Walking through a minibinder design against a Streptomyces TOBE domain-containing protein

The target is a TOBE domain-containing protein from an unclassified Streptomyces, and the binder is a minibinder of 87 residues. The chemical problem is a mixed surface: exposed strand residues and loops that put charged side chains, glycines and small nonpolar patches close together. A binder must cover the nonpolar parts snugly while giving the charged and polar parts suitable partners. Every structure and outcome below is computed; no laboratory affinity measurement supports any of them, so read each as a prediction.

Target sequence: MSLSIRNQLPGTVTAVTTGEAMATVKVRLDGGQDVTAAITVDAVKELGLADGSAVRALVKSTEVALATGPVEGLSIRNRLPGTVTGIATGAAMASVKVSVAGGELTAAITKDAVEALGLADGSPVVALIKATEISLAAA

Starting binder sequence: DDANRPQRIVIRQLSDDRVEGALYVREGDEWRPLMKLPNNKRAMRKFFLMYLDQQRRRGVPAERAEDVVRRAKAALDRGEDFDGVSR

Backbone model:
Amino acid sequence: MSLSIRNQLPGTVTAVTTGEAMATVKVRLDGGQDVTAAITVDAVKELGLADGSAVRALVKSTEVALATGPVEGLSIRNRLPGTVTGIATGAAMASVKVSVAGGELTAAITKDAVEALGLADGSPVVALIKATEISLAAA
Amino acid sequence: DDANRPQRIVIRQLSDDRVEGALYVREGDEWRPLMKLPNNKRAMRKFFLMYLDQQRRRGVPAERAEDVVRRAKAALDRGEDFDGVSR
């Protein structure tokens, strides 16, 4: 079981909104779903990000949360419906593979969470990822 | 526009409760696989709630998404295979 996996989802930038120090970058993933990344203005400049830029959205497996139903009232911006395709359980942690539109994610969560949510192969979930936990790399 | 690209839900009945399913998106003249769907009827119905919520958040017209989901649920209830497009 690997808990150090960094998920990579290819996509295309559709908007960049620049604040003073931080920017939000909207990315249309190859599966047609949108994600928002919150990164520094310096990173936007260094990567040359603009509408149409090809990127990979990167997120550590430990930064992917799972819910078993529709979610409301969360500041978490990225909500990706999916299906559990595999679970590897260790003593305290589990690695959960999730098929989402346009790719596969791995979520590293506690074994207790797997049990509490009743997750199994074929379970429907929503992957939850904060905009500040998504990094971008040039494709 | 990506939000308006047709999607196709395919479900095959395997037994009274077990199914096999996939979601596709139209790309040119071909259907491209998007994701694997849940493997039983109860999980599939629960997935459709999350799917409809995501489509609403992306701005997909509600009647389009709801129509294909309604037809897929009806097929699940009847134990029938389903192959339908959201248009």

On the target, the charged residues of the site include Arg28, Asp30, Asp34, Arg77, Arg79 and Asp121. Among them lie nonpolar residues such as Pro70, Pro81, Val100, Ala101, Pro124, Val125 and Val126, and the glycines Gly31, Gly32, Gly82 and Gly122, which have no side chain to grip. Each variant below is compared with the baseline, meaning the best design so far, and a change is carried forward only if it is predicted to improve on that baseline.

1. The first variant is Ala43Gln, on the binder's first helix. It replaces a small nonpolar side chain with a longer polar one. The starting design has no reliably modelled placement on the target, so what Ala43 touches cannot be stated. Judged against the baseline, the Ala43Gln variant's predicted hold on the target is looser. The model still finds no dependable placement, so the contacts do not explain the result. Ala43 stays.

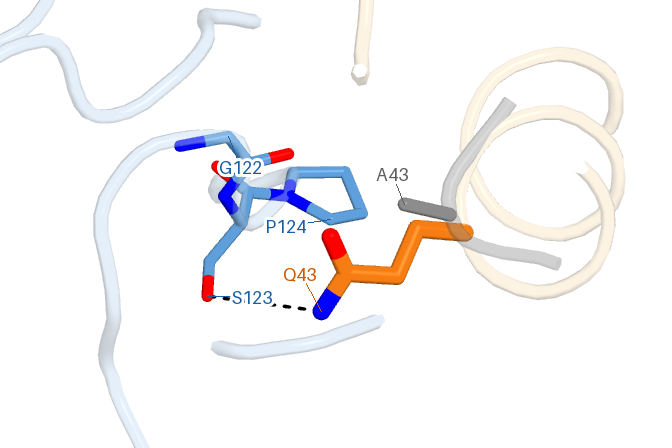
Close-up of Ala43Gln, with the old side chain in gray, the new one in orange and target residues Gly122, Ser123 and Pro124 in blue. These views use one predicted model apiece and draw its polar contacts as dashes; the text counts only contacts that most of the models share.

2. Leu34Tyr changes a residue in the binder's third strand, exchanging a medium-sized nonpolar side chain for a large aromatic one with a hydroxyl group. The baseline is still the starting design, so the contacts of Leu34 are unknown. Regarding the target, the Leu34Tyr variant is predicted to be a worse binder than the baseline. No trustworthy placement emerges for Tyr34 either. The bulk of the ring may be hard to accommodate here, but that is only an inference. Leu34 stays.

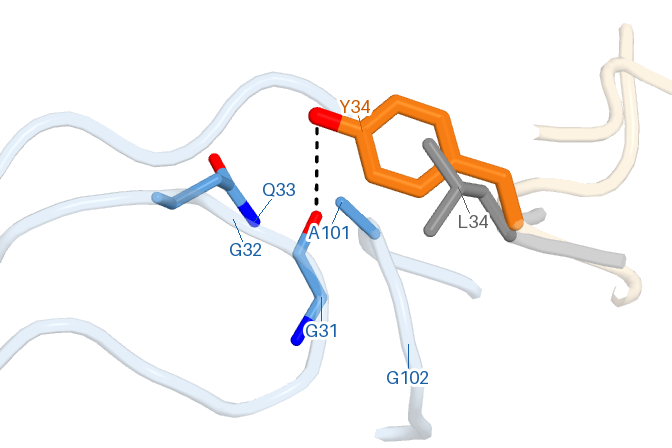
Close-up of Leu34Tyr near target residues Gly31, Gly32, Gln33, Ala101 and Gly102.

3. Arg32Phe + Leu34Glu alters two positions in the same strand. One change swaps a positive charge for an aromatic ring, and the other swaps a nonpolar side chain for a negative charge. Neither old residue has a dependable contact to report. Were the binder to take on Arg32Phe + Leu34Glu, the expected result would be a loss of binding. The new side chains have no reliable placement, and because the changes come together, the loss cannot be assigned to either. Both are dropped.

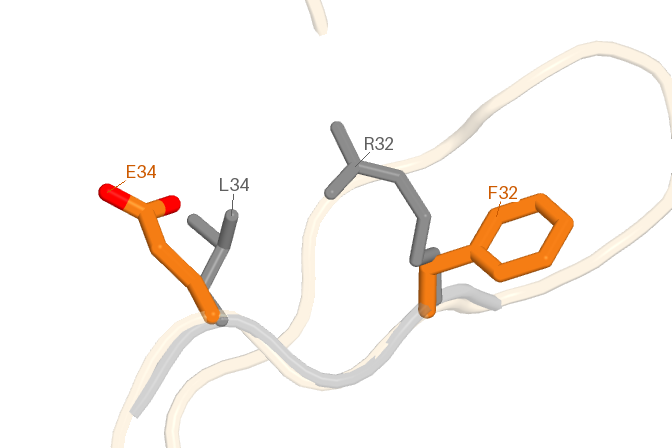
Close-up of Arg32Phe + Leu34Glu, with the old binder laid onto the new pose and no target residue close enough to be drawn.

4. Leu34Val returns to strand position 34 with a modest change: the side chain stays nonpolar but becomes slightly smaller. As before, the baseline gives no reliable account of what Leu34 touches. Should Leu34Val be adopted, the target is predicted to be held far more tightly. The model now commits to a placement in which Val34 rests against the target's Gly31 and Ala101. A compact nonpolar side chain plausibly suits these two small residues. This variant becomes the baseline, and from here its contacts can be read.

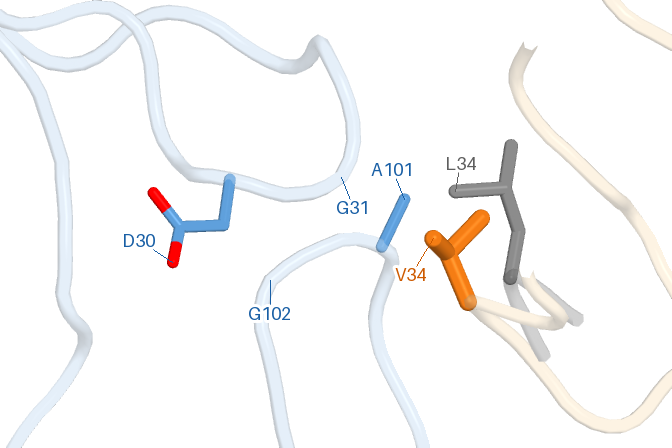
Close-up of Leu34Val near target residues Asp30, Gly31, Ala101 and Gly102.

5. Asp2Thr + Arg32Leu changes a residue in the binder's N-terminal loop and another in strand 3. In the baseline, the backbone of Asp2 hydrogen-bonds to the target's Arg28, while the side chain of Arg32 hydrogen-bonds to the backbone of the target's Asp30. The Asp2Thr + Arg32Leu variant's predicted engagement with the target likely fades, and by a large margin. The confident placement disappears, taking both contacts with it. Leucine cannot form the side-chain hydrogen bond that arginine makes, which may contribute, but the two changes are not separated. The baseline keeps Asp2 and Arg32.

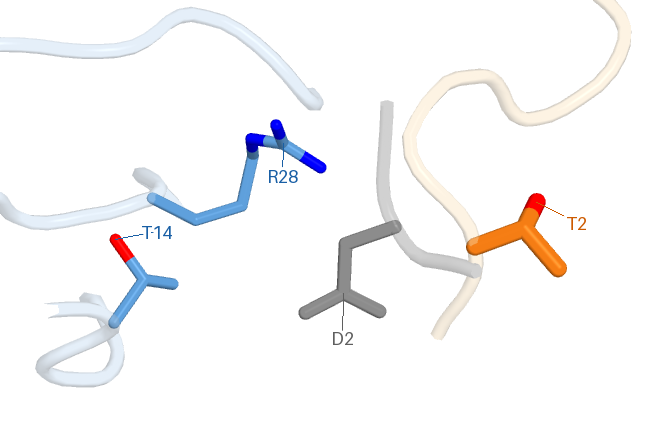
Close-up of Asp2Thr, from the variant Asp2Thr + Arg32Leu, near target residues Thr14 and Arg28.

6. Ala3Tyr places a large aromatic side chain in the N-terminal loop, where Ala3 only grazes the target's Arg28. Consider Ala3Tyr, which is predicted to leave binding about where it was. Tyr3 does make fuller contact, lying against Thr14 and Arg28. Elsewhere the binder's Met35 reaches Ser99, Pro38 reaches Thr83 and Phe47 reaches Gly82, while Met50 gives up Pro81. Extra contact at the edge of an interface need not add strength, and that may be the case here. The baseline is unchanged.

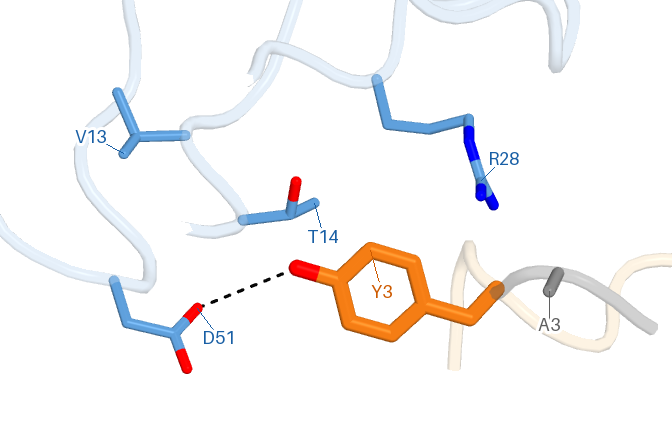
Close-up of Ala3Tyr near target residues Val13, Thr14, Arg28 and Asp51.

7. Lys46Glu reverses a charge on helix 1. In the baseline, the side chain of Lys46 hydrogen-bonds to the backbone of the target's Thr68 and also lies against Pro124. Judged against the baseline, the Lys46Glu variant's expected hold on the target is looser. Glu46 still touches Pro124, but the hydrogen bond to Thr68 is gone, and the binder's Met50 loses contact with Pro70. The reversed charge probably no longer suits the polar partner that lysine had. Lys46 stays.

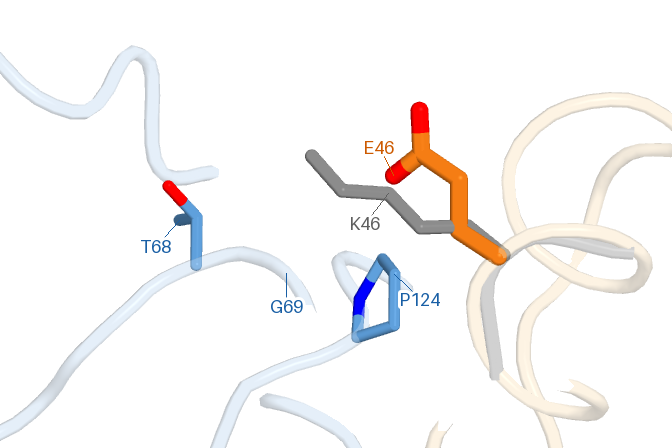
Close-up of Lys46Glu near target residues Thr68, Gly69 and Pro124.

8. Ala43Leu + Arg57Leu puts two leucines on helix 1. In the baseline, Ala43 sits against the target's Pro124, while Arg57 lies along Arg79 even though the two carry the same charge. Regarding the target, the Ala43Leu + Arg57Leu variant is predicted to be a much worse binder than the baseline. Leu43 keeps Pro124, but Leu57 scarcely meets Arg79. Asn39 loses its side-chain hydrogen bond to the backbone of Asp121, and Met50 loses Pro70 and Pro81. New contacts from Asp2 to Arg28 and from Phe47 to Pro124 do not offset this. The greater bulk at 43 may disturb the fit, but the paired change leaves that open. Neither leucine is kept.

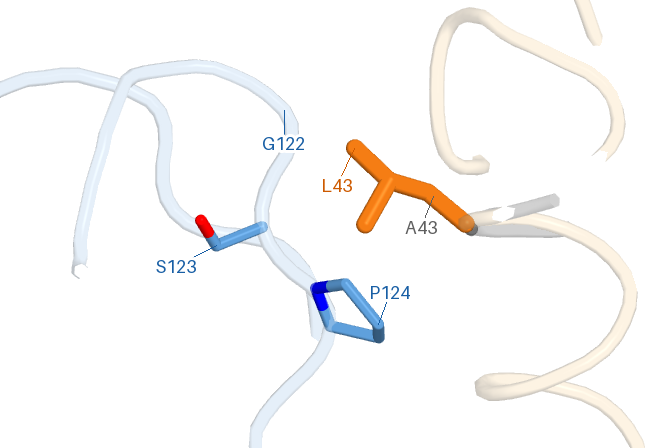
Close-up of Ala43Leu, from the variant Ala43Leu + Arg57Leu, near target residues Gly122, Ser123 and Pro124.

9. Met35Leu is a swap between nonpolar side chains in strand 3. Met35 touches the target's Pro81, Val100 and Ala101 in the baseline. Were the binder to take on Met35Leu, the predicted result would be a loss of binding. Leu35 keeps Val100 and Ala101 but no longer meets Pro81. Val34 also loses Ala101, and Met50 loses Pro81. Phe47 gains Gly82, and Arg58 forms a salt bridge with Asp34, yet the overall prediction is still worse. The likely reason is that leucine, being shorter, covers less of this nonpolar patch. Met35 stays.

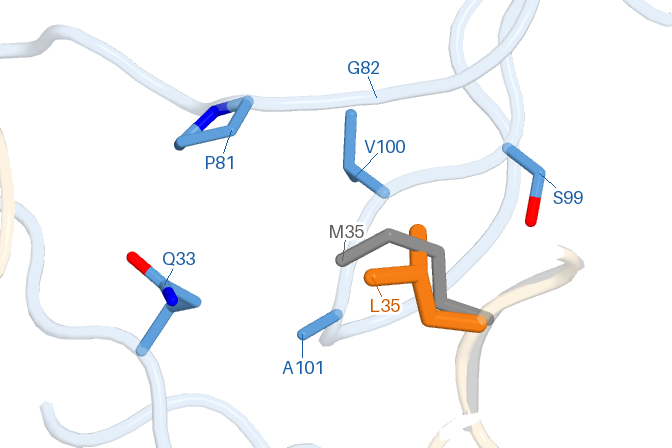
Close-up of Met35Leu near target residues Gln33, Pro81, Gly82, Ser99, Val100 and Ala101.

10. Gln54Glu gives helix 1 a negative charge with almost no change in size. Gln54 rests against the target's Pro81 in the baseline. Should Gln54Glu be adopted, the target is expected to be held more tightly. Glu54 keeps Pro81 and also touches Arg79, and the attraction between opposite charges plausibly helps. Other contacts shift too: Pro38 gains Thr83, Phe47 gains Gly82 and Arg58 gains a salt bridge with Asp34, while Met50 loses Pro81. This variant is the new baseline.

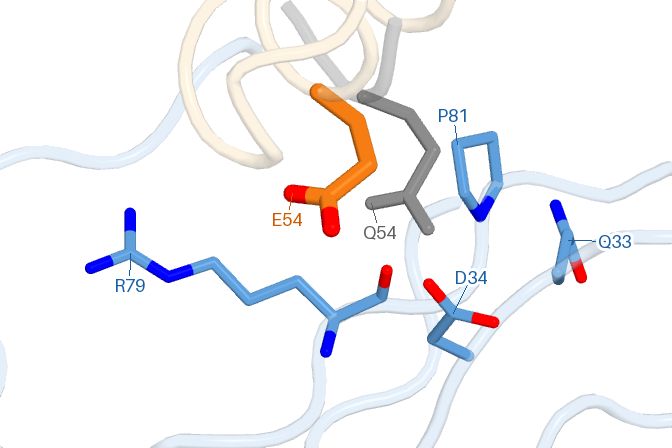
Close-up of Gln54Glu near target residues Gln33, Asp34, Arg79 and Pro81.

11. Ala3Gln + Leu49Pro combines a polar side chain in the N-terminal loop with a proline on helix 1. Ala3 barely meets the target's Arg28, and Leu49 has no steady contact. Proline is often disruptive within helices, so the second change carries some structural risk. The Ala3Gln + Leu49Pro variant's engagement with the target likely intensifies, according to the prediction. Gln3 still only skims Arg28, but Pro49 now sits against Pro70. Asn4 hydrogen-bonds to Arg28, Met35 reaches Pro81 and Asn39 reaches Gly122. In exchange, Lys46 loses both Thr68 and Pro124, and Glu54 loses Arg79. The new nonpolar contact at Pro70 may help, but no variant separates the two changes. Both are carried into the new baseline.

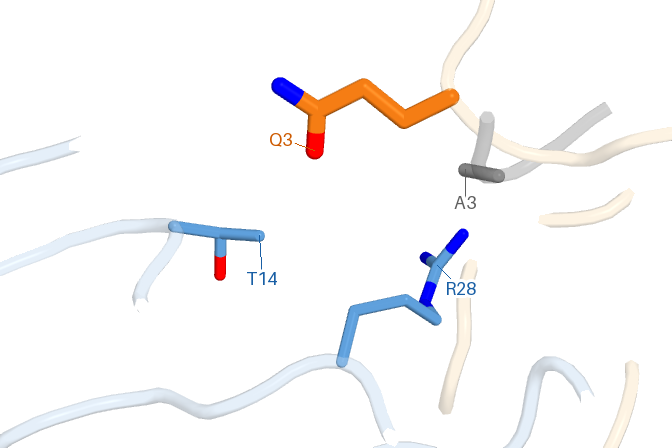
Close-up of Ala3Gln, from the variant Ala3Gln + Leu49Pro, near target residues Thr14 and Arg28.

12. Val34Leu + Gly84Ala restores the original leucine in strand 3 and adds a methyl group in strand 4. Val34 sits on the target's Gly31 and Ala101, while Gly84 has no steady contact. Consider Val34Leu + Gly84Ala, which is predicted to worsen binding greatly. Leu34 keeps both neighbors and even gains a backbone-to-backbone hydrogen bond with Gly102, and Met35 gains Gly82. However, Asn4 loses Arg28, and the side chains of Arg5 and Arg32 both lose their hydrogen bonds to the backbone of Asp30. The larger leucine may upset this polar group, though Gly84Ala could also contribute. The baseline keeps Val34 and Gly84.

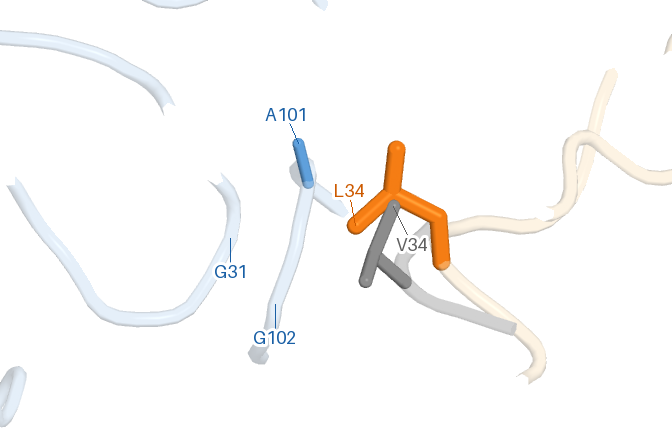
Close-up of Val34Leu, from the variant Val34Leu + Gly84Ala, near target residues Gly31, Ala101 and Gly102.

13. Asn39Thr exchanges one polar side chain for another in the loop after strand 3. In the baseline, the side chain of Asn39 hydrogen-bonds to the backbone of the target's Asp121, and the residue also touches Gly122. Judged against the baseline, the Asn39Thr variant's modelled hold on the target is neither firmer nor looser. Thr39 keeps Gly122 but not the hydrogen bond, and Asn4 loses its own to Arg28. These polar contacts may add little net strength here. The baseline stands.

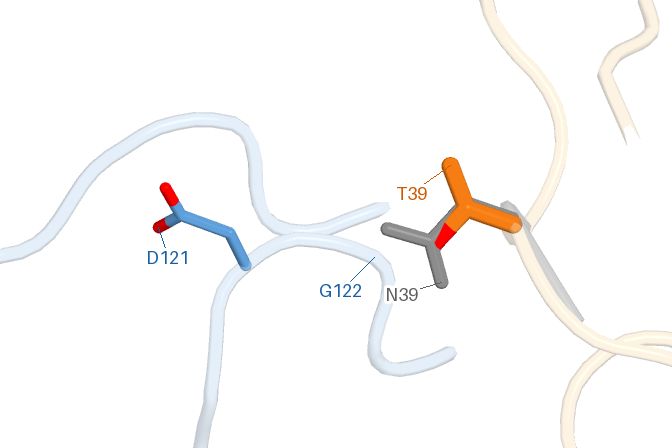
Close-up of Asn39Thr near target residues Asp121 and Gly122.

14. Pro38Ala trims a loop residue that lies against the target's Thr83 and Pro124. Regarding the target, the Pro38Ala variant is predicted to be a far worse binder than the baseline. The confident placement is lost, so no new contact can be described for Ala38. Alanine offers less nonpolar surface than proline, which is a likely part of the reason. Pro38 stays.

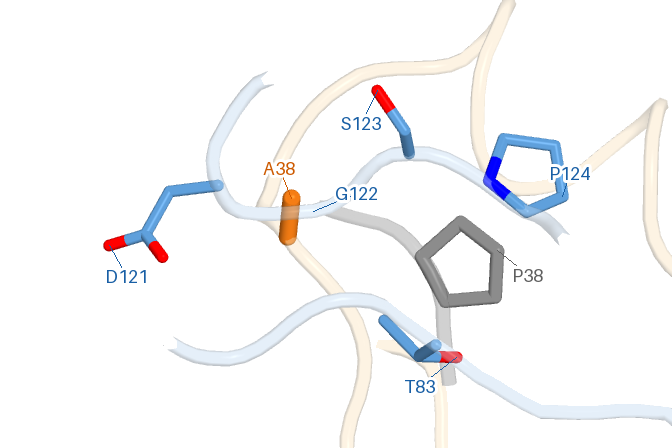
Close-up of Pro38Ala, laid onto the earlier design's pose, near target residues Thr83, Asp121, Gly122, Ser123 and Pro124.

15. Glu20Asn removes a negative charge from strand 2, at a position with no steady contact with the target. Were the binder to take on Glu20Asn, the predicted result would be essentially no change in binding. Asn20 makes no steady contact either, which fits a position outside the interface. The baseline is unchanged.

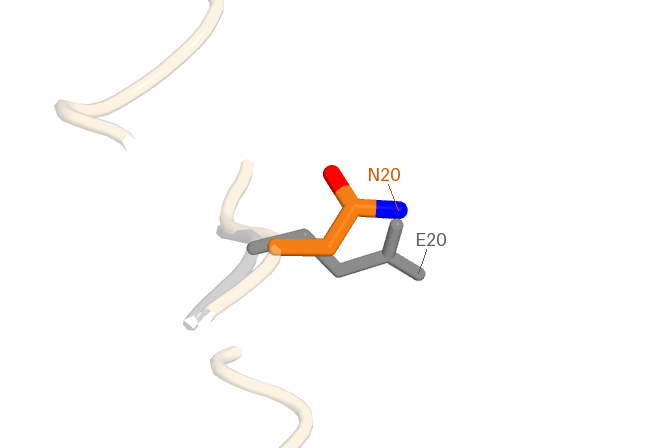
Close-up of Glu20Asn, with no target residue close enough to be drawn.

16. Lys36His replaces a long, positively charged side chain in strand 3 with a shorter aromatic one. The recorded contacts of Lys36 come from its backbone, which hydrogen-bonds to the target's Thr83 and Ser99. Should Lys36His be adopted, the target is predicted to be held much more weakly. The reliable placement vanishes, and with it those hydrogen bonds. Since histidine also has a backbone, the contacts alone do not show why the swap is so costly. Lys36 stays.

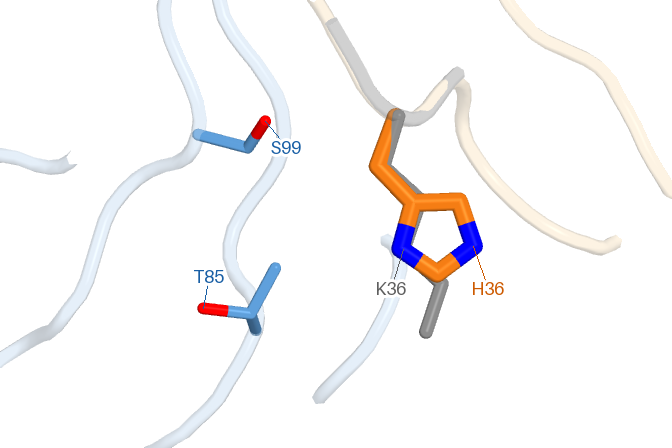
Close-up of Lys36His, laid onto the earlier design's pose, near target residues Thr85 and Ser99.

17. Pro38Ala + Tyr51His repeats the loop change and adds one on helix 1. Pro38 lies against Thr83 and Pro124, while Tyr51 only brushes Pro81. The Pro38Ala + Tyr51His variant's predicted engagement with the target likely fades, again by a large margin. Neither new residue has a dependable placement. Pro38Ala alone is already predicted to be far worse, so the pair says little about Tyr51His. The baseline remains as it was.

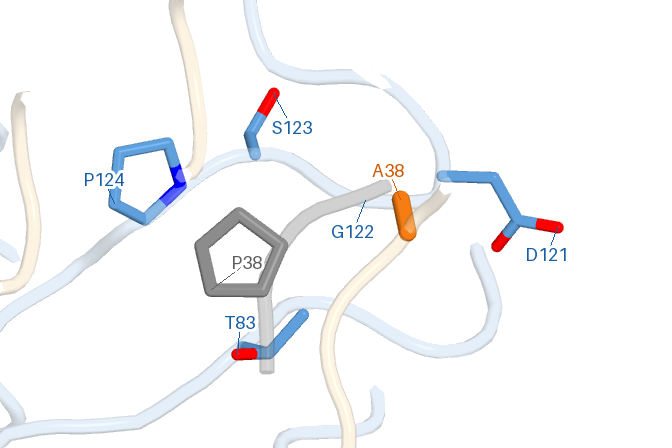
Close-up of Pro38Ala, from the variant Pro38Ala + Tyr51His, laid onto the earlier design's pose, near target residues Thr83, Asp121, Gly122, Ser123 and Pro124.

The best design is therefore the one carrying Leu34Val, Gln54Glu, Ala3Gln and Leu49Pro. It is predicted to bind far better than the starting design, with a confidently modelled interface.

Best design sequence: DDQNRPQRIVIRQLSDDRVEGALYVREGDEWRPVMKLPNNKRAMRKFFPMYLDEQRRRGVPAERAEDVVRRAKAALDRGEDFDGVSR

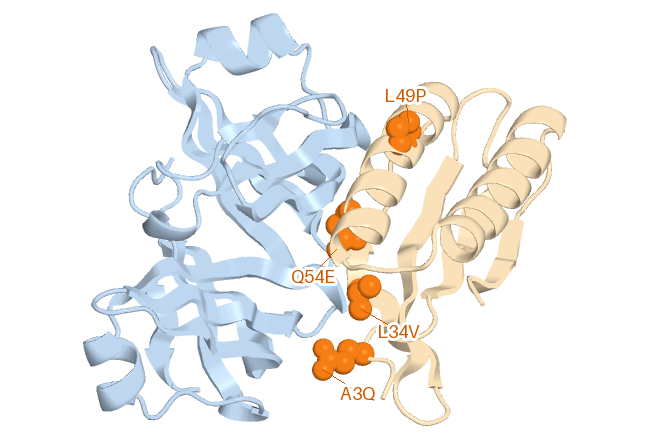
The whole final complex, with the target in pale blue, the binder in pale orange and the side chains that differ from the start as orange spheres.

What this target wants from a binder, as far as the predictions show, is a close nonpolar fit framed by polar contacts. Position 34 favors a compact nonpolar side chain against Gly31 and Ala101. Valine clearly outdoes leucine there, tyrosine is disfavored, and glutamate fares badly in a paired change. Position 35 favors methionine over leucine, covering Pro81, Ser99, Val100 and Ala101. Position 38 favors proline against Thr83 and Pro124, and cutting it to alanine is among the costliest changes.

On the helix, Phe47 and Met50 cover much of the nonpolar surface around Pro81, Pro124, Val125 and Val126, although neither is varied. Position 43 appears to want something small beside Pro124: glutamine is worse, and leucine is worse when paired with Arg57Leu. Proline at 49 can meet Pro70, but its benefit is not separated from that of Ala3Gln. Glutamate at 54 is favored over glutamine, though its contact with Arg79 does not persist in the best design.

Among the polar positions, Arg5 and Arg32 hold the backbone of Asp30, and Arg58 that of Gly32. Replacing Arg32 goes badly both times, though always alongside another change. Lysine is favored at 36 over histidine and at 46 over glutamate, even though Lys46's own contacts are absent from the best design. Positions 3, 20 and 39 look more tolerant. The predictions therefore favor avoiding bulk or charge at 34, a trimmed side chain at 38 and a reversed charge at 46.